The target was a STAS domain from Akkermansiaceae.

Target sequence: MVNTDSSITYHVFDRFLWVRCANRGSFVNSSILKSIADQYVDDGGRCVVVDLEICAGVDSTFMGTMAGIARRLMPLGGSLQVATPSERSRAALESLGLDALMEIDPPTAPWRGHLDELRAELHSSDIPMDMPDLDRTKHVLDAHNTLSDISPENAEQFKYVRESLEEEIKRKS

Starting minibinder sequence: MTFEEFKELFEFAKEEVEKTYDTVDEIVEKTKEYAKENLGIKVSEHNLKVIVNAVELYAWQGDGDFDERRLEPLYDYLENN

In silico complex, binder last:
């Protein structure tokens, strides 16, 4: 279900990009997360923090997008961190092996003790949520390819989804 | 499992994805229990994950009602694994 109260807010601080997801991280807003993070990395940024404090749930497309950002950062000497996820969200991330690619709520993170200040600076993205149907299908496939590359267990779990999306792209081309 | 039983499991999982913020693992457990108690069948955890991930995929496509013709390829996939 698409929920209109799900939103992405962010701010580029001196030492990191802070991106906050409200309510649900999903295929609906994952392209916005990707766009913000990609621009930040293009500009020379190397540390991305995804704030899940007020996120009630994440789907596989959002997690695959996070994984893609983390993988992009690794060869650049950068990192992705997850701030204040619920136990439910942490379990979802760990279930897909994302703890090998990112730091989930690290206890020694430099942003600890500053959360109220950081969160007060965040602003809404102007990036629209809708995108051409073919582009959205490719985005979702890319996220699931990324998740599948993490482990054989993930690859098997998402095989039907990837094949279905690949067929859909062929029909639309 | 019969195609009709599969359709019931798919619809159950779809309602859970649409009405809750449950994780895939949580929906898998609920669907496993539904299969056992309402249909009297056992479905492997792997196949339940395949079903739930397919439900999530179809939710993003914006269809109000799920096209039953998409269910046959998924059912065939599950029967061959």
């Amino acid at each position: 279900m698409v929920n209109t109260d799900s939103s992405i807010t962010y701010h580029v601080f001196d030492r990191f990009l802070w991106v906050r997801c409200a309510n649900r991280g999903s295929f609906v807003n994952s392209s916005i997360l990707k766009s913000i993070a990609d621009q930040y990395v293009d500009d020379g940024g190397r540390c991305v923090v995804v704030d899940l404090e007020i996120c009630a749930g994440v789907d596989s497309t959002f997690m695959g997008t996070m994984a893609g950002i983390a993988r992009r950062l690794m060869p650049l000497g950068g990192s992705l961190q997850v701030a204040t996820p619920s136990e439910r969200s942490r379990a979802a991330l760990e279930s897909l092996g994302l703890d090998a690619l990112m730091e989930i709520d690290p206890p020694t993170a430099p942003w600890r003790g500053h959360l109220d200040e950081l969160r007060a600076e965040l602003h809404s993205s102007d990036i629209p949520m809708d995108m051409p149907d073919l582009d959205r299908t490719k985005h979702v496939l890319d996220a699931h390819n990324t998740l599948s590359d993490i482990s054989p267990e993930n690859a098997e779990q998402f095989k039907y989804v990837r094949e279905s999306l690949e067929e859909e792209i062929k029909r639309k081309s | 499992m019969t195609f009709e039983e599969f359709k019931e499991l798919f619809e159950f999982a779809k309602e859970e994805v649409e009405k809750t913020y449950d994780t895939v693992d949580e929906i898998v457990e609920k669907t496993k229990e539904y299969a056992k108690e309402n249909l009297g069948i056992k479905v492997s955890e792997h196949n339940l994950k395949v079903i739930v991930n397919a439900v999530e995929l179809y939710a993003w496509q914006g269809d109000g009602d799920f096209d039953e013709r998409r269910l046959e390829p998924l059912y065939d996939y599950l029967e061959n694994n």

All structures and effects on binding described here were computed, and none was tested experimentally.

The first candidate, L74F, was predicted to bind more weakly than the starting design. In the binder's fourth helix, phenylalanine lay against target Y160 just as leucine had. Elsewhere, binder E56 gained contact with target D59, while binder Q61 lost its hydrogen bond to target E168. The larger ring may have shifted the fit without finding a new partner.

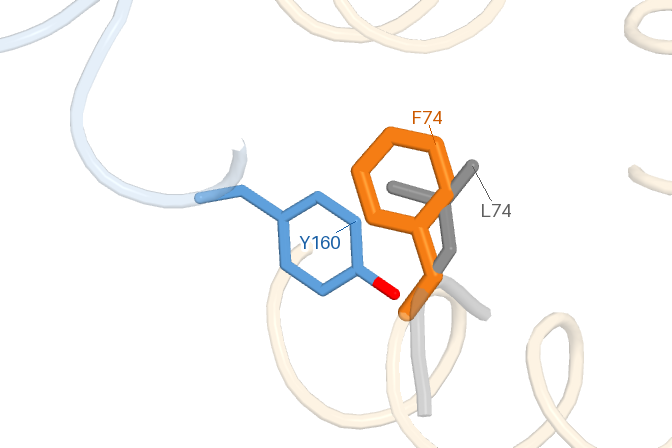
Binder L74F beside target Y160, with the old side chain gray, the new one orange and target residues blue. These views use one predicted model apiece and draw its polar contacts as dashes; the discussion ignores those that don't recur across predictions.

The calculations indicated that E18V/E26D/A59F disfavored complex formation. Binder E26, in the second helix, had formed a salt bridge with target R88, whereas E18 only grazed target M1 and A59 had no consistent partner. The shorter aspartate might have fallen short of R88, but the candidate could not be placed reliably, and no replacement could be singled out.

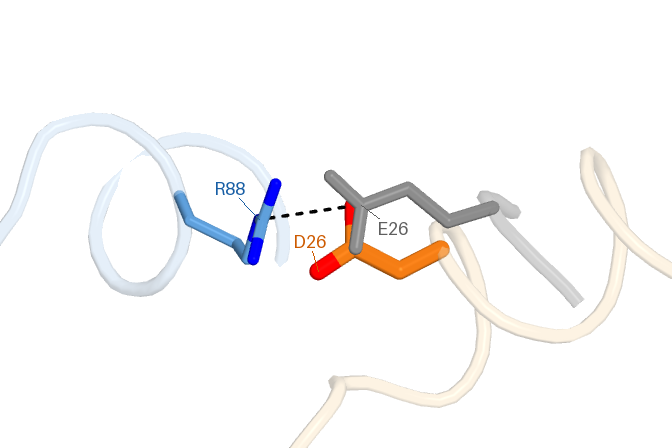
Binder E26D and target R88.

The P73F candidate was expected to bind less avidly than the current lead, still the starting design. Phenylalanine turned proline's marginal contact with target Y160 into fuller packing, but binder N53 lost its hydrogen bond to target Q157. Added nonpolar contact apparently did not compensate for a disturbance elsewhere.

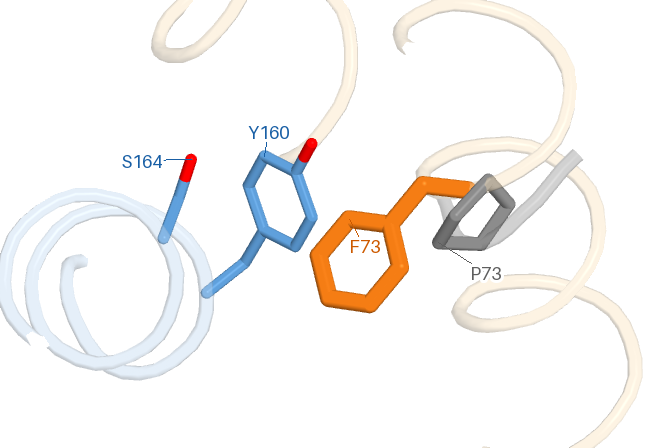
Binder P73F with target Y160 and S164.

E56R was predicted to weaken binding greatly. The glutamate, in the binder's third helix, had lightly touched target D59 and S60. An arginine near D59 might have seemed complementary, yet no dependable complex emerged, and the original contacts did not explain the loss.

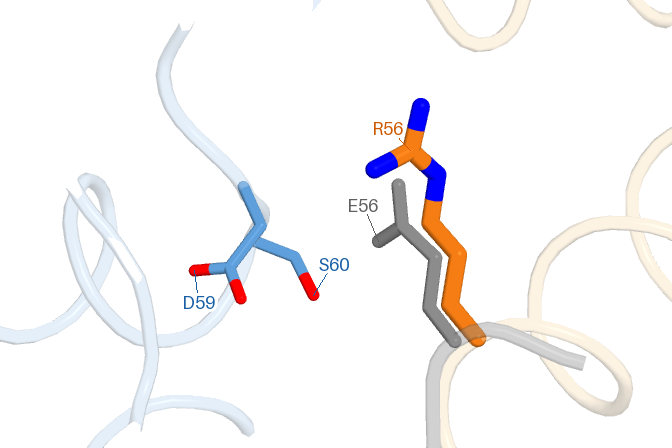
Binder E56R near target D59 and S60.

In the calculations, L74Y strongly disfavored association. Leucine had rested against target Y160, and the tyrosine variant had no well-defined binding position. Together with L74F, this suggested that aromatic rings suited the site less well than a branched aliphatic side chain.

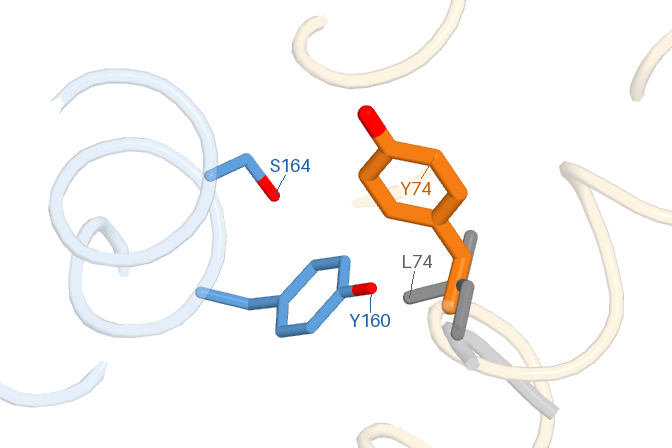
Binder L74Y with target Y160 and S164.

The Y21R candidate was expected to hold the target less tightly than the current lead. This binder loop tyrosine had lain against target R24 and A56. Arginine would have brought a positive charge close to R24, a plausible penalty, although the modeled arrangement was too uncertain to confirm it.

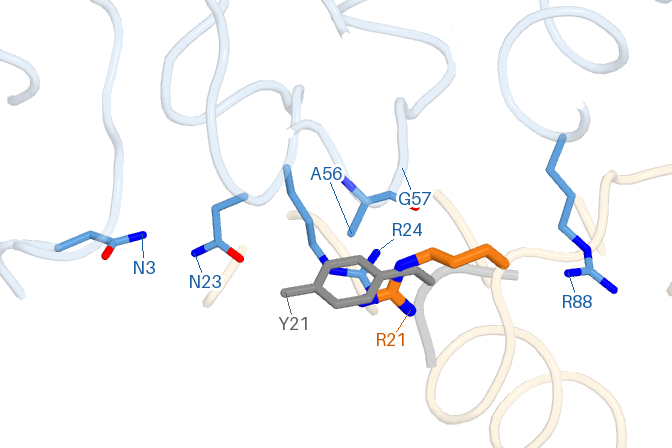
Binder Y21R amid target N23, R24, A56 and neighboring residues.

A54T/L57W/L74H gave much weaker predicted binding. Binder A54 and L74 had both met target Y160, while L57 fitted against target V161 and L165. The replacements brought bulk or polarity to this nonpolar patch, and the complex became uncertain. Their separate effects remained unknown.

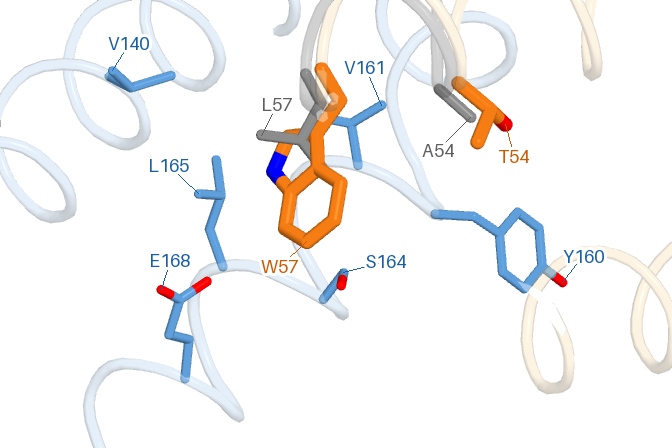
Binder L57W and A54T near target Y160, V161 and L165.

L74S was calculated to disfavor the complex markedly, and no reliable structure resulted. A small, polar serine could offer target Y160 little of leucine's hydrocarbon surface. Since larger side chains had also fared poorly, binder position 74 appeared sensitive to both size and shape.

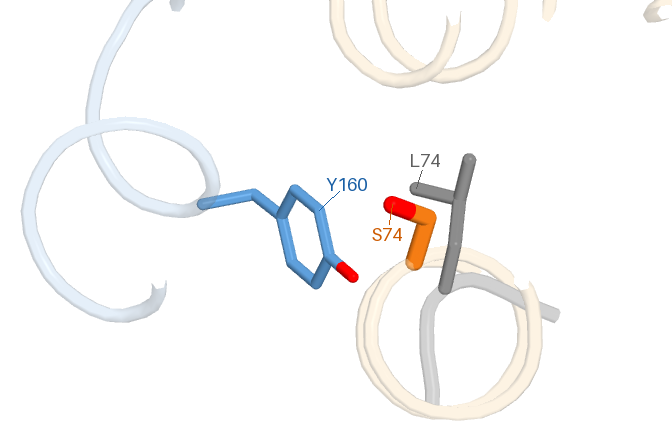
Binder L74S beside target Y160, with the variant overlaid on the earlier design's pose.

The E56N/P73H/Y77N candidate was expected to bind less avidly than the current lead. Binder E56 and P73 had made only glancing contacts, but Y77 had leaned on target Y160. Losing that ring was one possible cause, although the combined replacements and an unresolved binding position left the question open.

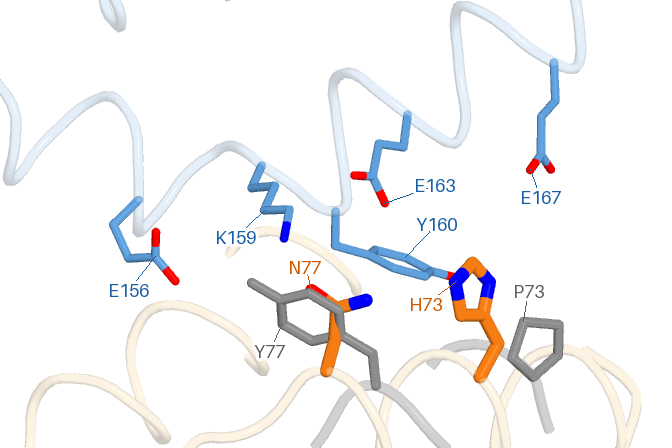
Binder Y77N and P73H near target Y160, E163 and E167.

H46Y/Q61R/Y77N was predicted to bind far more weakly. It altered three interacting binder residues: H46 against target E156, Q61 hydrogen-bonded to target E168, and Y77 against target Y160. Arginine could in principle have paired with E168, but no trustworthy complex was obtained to show this or apportion the loss.

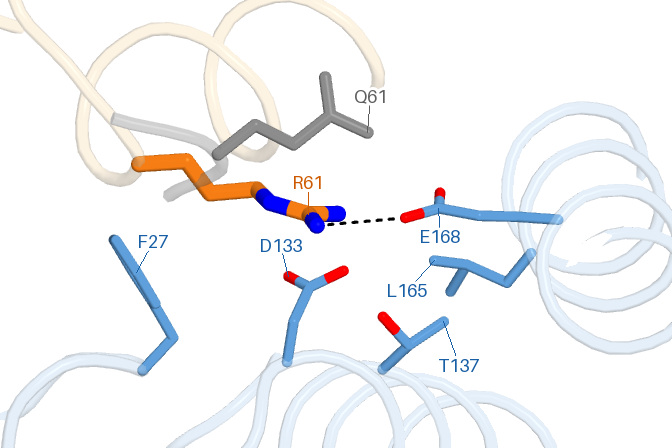
Binder Q61R near target T137, L165 and E168.

The calculations indicated that P73K favored complex formation, and it became the current lead. Where proline had just brushed target Y160, lysine formed a salt bridge with target E167. Its long, flexible chain probably helped by reaching an acidic partner, which the phenylalanine tried there could not neutralize.

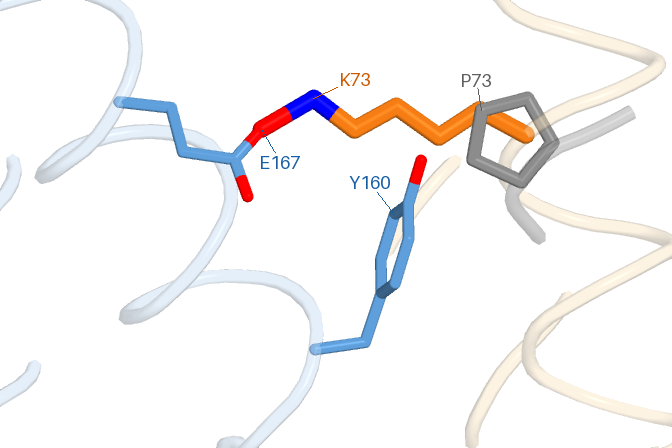
Binder P73K with target Y160 and E167.

The D22L/W60I/Q61Y candidate was expected to bind more avidly than the P73K lead, and all three replacements were carried forward with K73. At the end of the binder's third helix, W60 had contacted target R24 and F27 in that lead; isoleucine instead met F27 and V140, a good chemical match for a compact hydrocarbon. Binder Y61 lay against target E168 in place of glutamine's hydrogen bond. In the binder loop, L22 gave up the aspartate's salt bridge and only skimmed target R88, while T23 gained contact with target A92. Improved packing may have outweighed the lost polar bonds, but no replacement was tested alone.

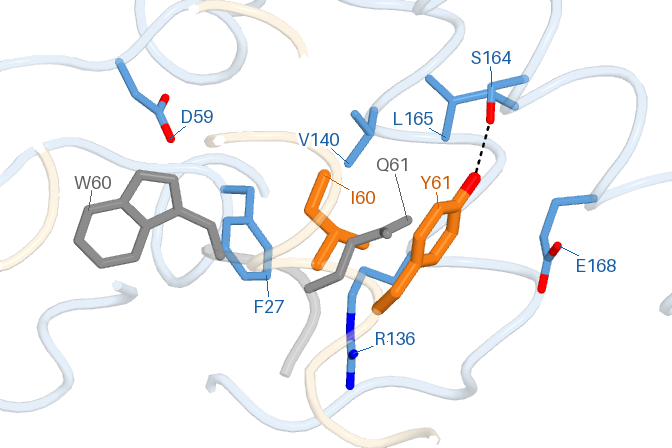
Binder W60I and Q61Y near target F27, V140 and E168.

V50T/N53S/L74E was predicted to bind much more weakly than this new lead. Binder V50 had grazed target Q157 and Y160, and N53 had hydrogen-bonded to Q157 while contacting target F158. Serine shortened that polar reach, and glutamate put a charge where L74 had met Y160. Either could have mattered, but the model offered no secure placement.

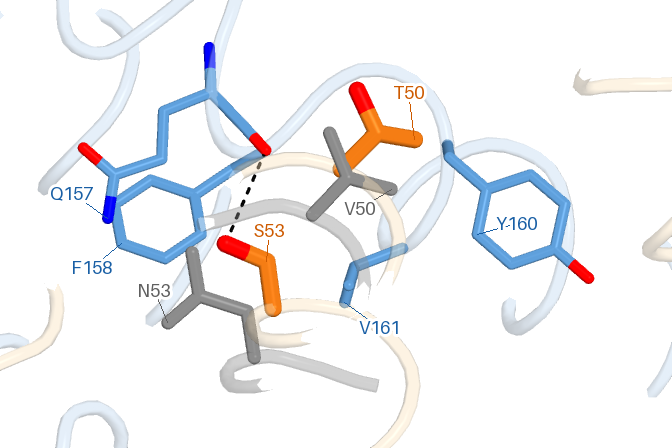
Binder N53S and V50T with target Q157, F158, Y160 and V161.

By calculation, Y21D/A54T/L74F strongly disfavored association. Binder Y21 had hydrogen-bonded to target N23 and covered R24, A56 and G57; aspartate kept the A56 contact and formed a salt bridge with R24. Binder T54 and F74 both still met target Y160, so the contacts alone did not account for so large a decline.

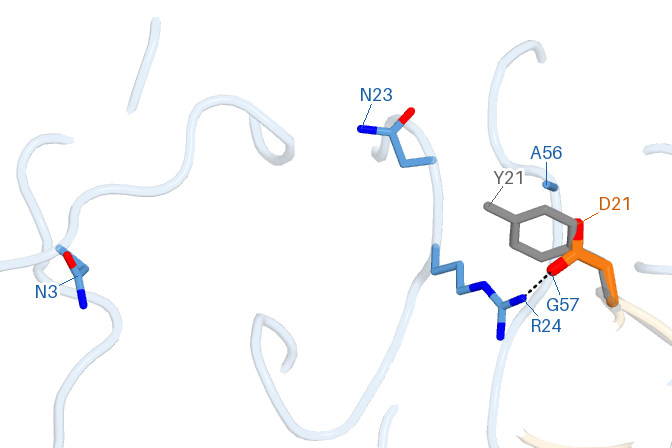
Binder Y21D among target N23, R24, A56 and G57.

The Y21A/D63E/K73R candidate was expected to bind less avidly than the current lead. Binder A21 retained only target A56, and neighboring T20 lost its backbone hydrogen bond to target R24. Binder position 63 still had no regular partner. Binder R73 preserved the salt bridge to target E167 but approached the positive charge of target R171. Both reduced loop contact and repulsion could have contributed.

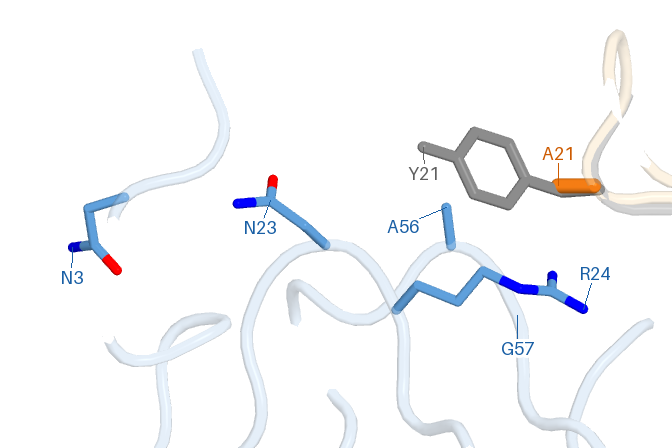
Binder Y21A with target N23, R24, A56 and G57.

Y21D alone was predicted to bind about as strongly as the current lead, which was retained. Binder D21 again paired with target R24 and touched A56, perhaps offsetting the loss of the ring's other contacts and of binder T20's backbone hydrogen bond. This implicated A54T/L74F in the earlier large decline, possibly through crowding around target Y160.

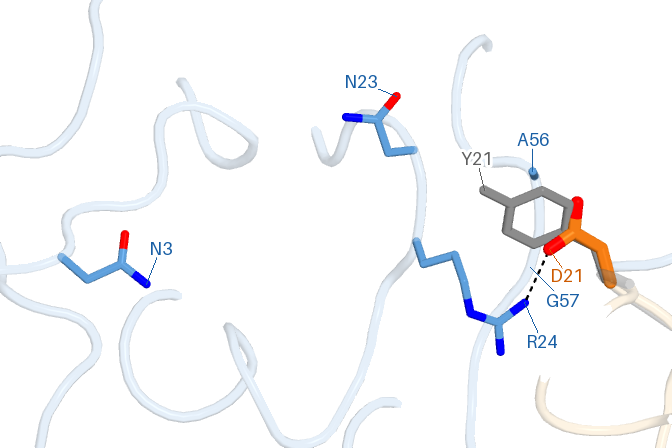
Binder Y21D beside target R24, A56 and surrounding residues.

The best design overall therefore carried D22L/W60I/Q61Y/P73K. It had a confidently modeled interface and was predicted to bind far better than the starting design.

Final sequence: MTFEEFKELFEFAKEEVEKTYLTVDEIVEKTKEYAKENLGIKVSEHNLKVIVNAVELYAIYGDGDFDERRLEKLYDYLENN

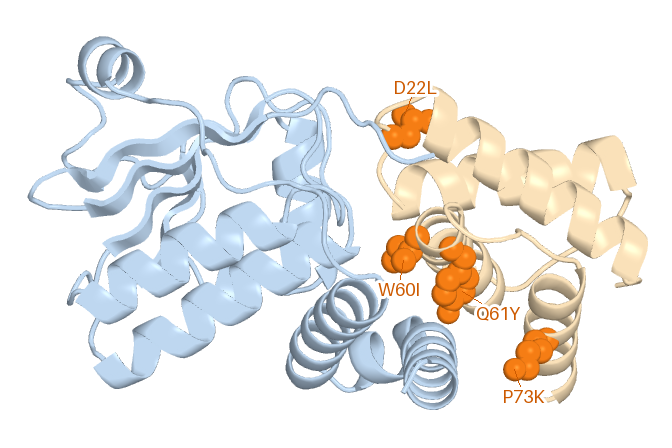
The final complex, with the target pale blue, the binder pale orange and side chains differing from the start as orange spheres.

The predictions favored a binder that surrounded target Y160 with small A54, aliphatic L74 and aromatic Y77, and extended this nonpolar surface with L57 against target V161 and L165. Position 74 was the most clearly demanding, since phenylalanine, tyrosine and serine each fell short of leucine. Support for the other three came from their contacts and from combined replacements. Binder I60 against target F27 and V140, and Y61 against target E168, were favored as a set with L22.

Around this core, the predictions favored lysine at binder position 73 to reach target E167. The best model also retained binder N53 bonded to target Q157, D25 to target S95, and E26 to target R88. Beside target R24, binder position 21 accepted either a broad tyrosine ring or a complementary aspartate. The replacements to avoid, by these calculations, were arginine at binder positions 21 and 56, phenylalanine at 73, and bulkier or more polar substitutes for L74.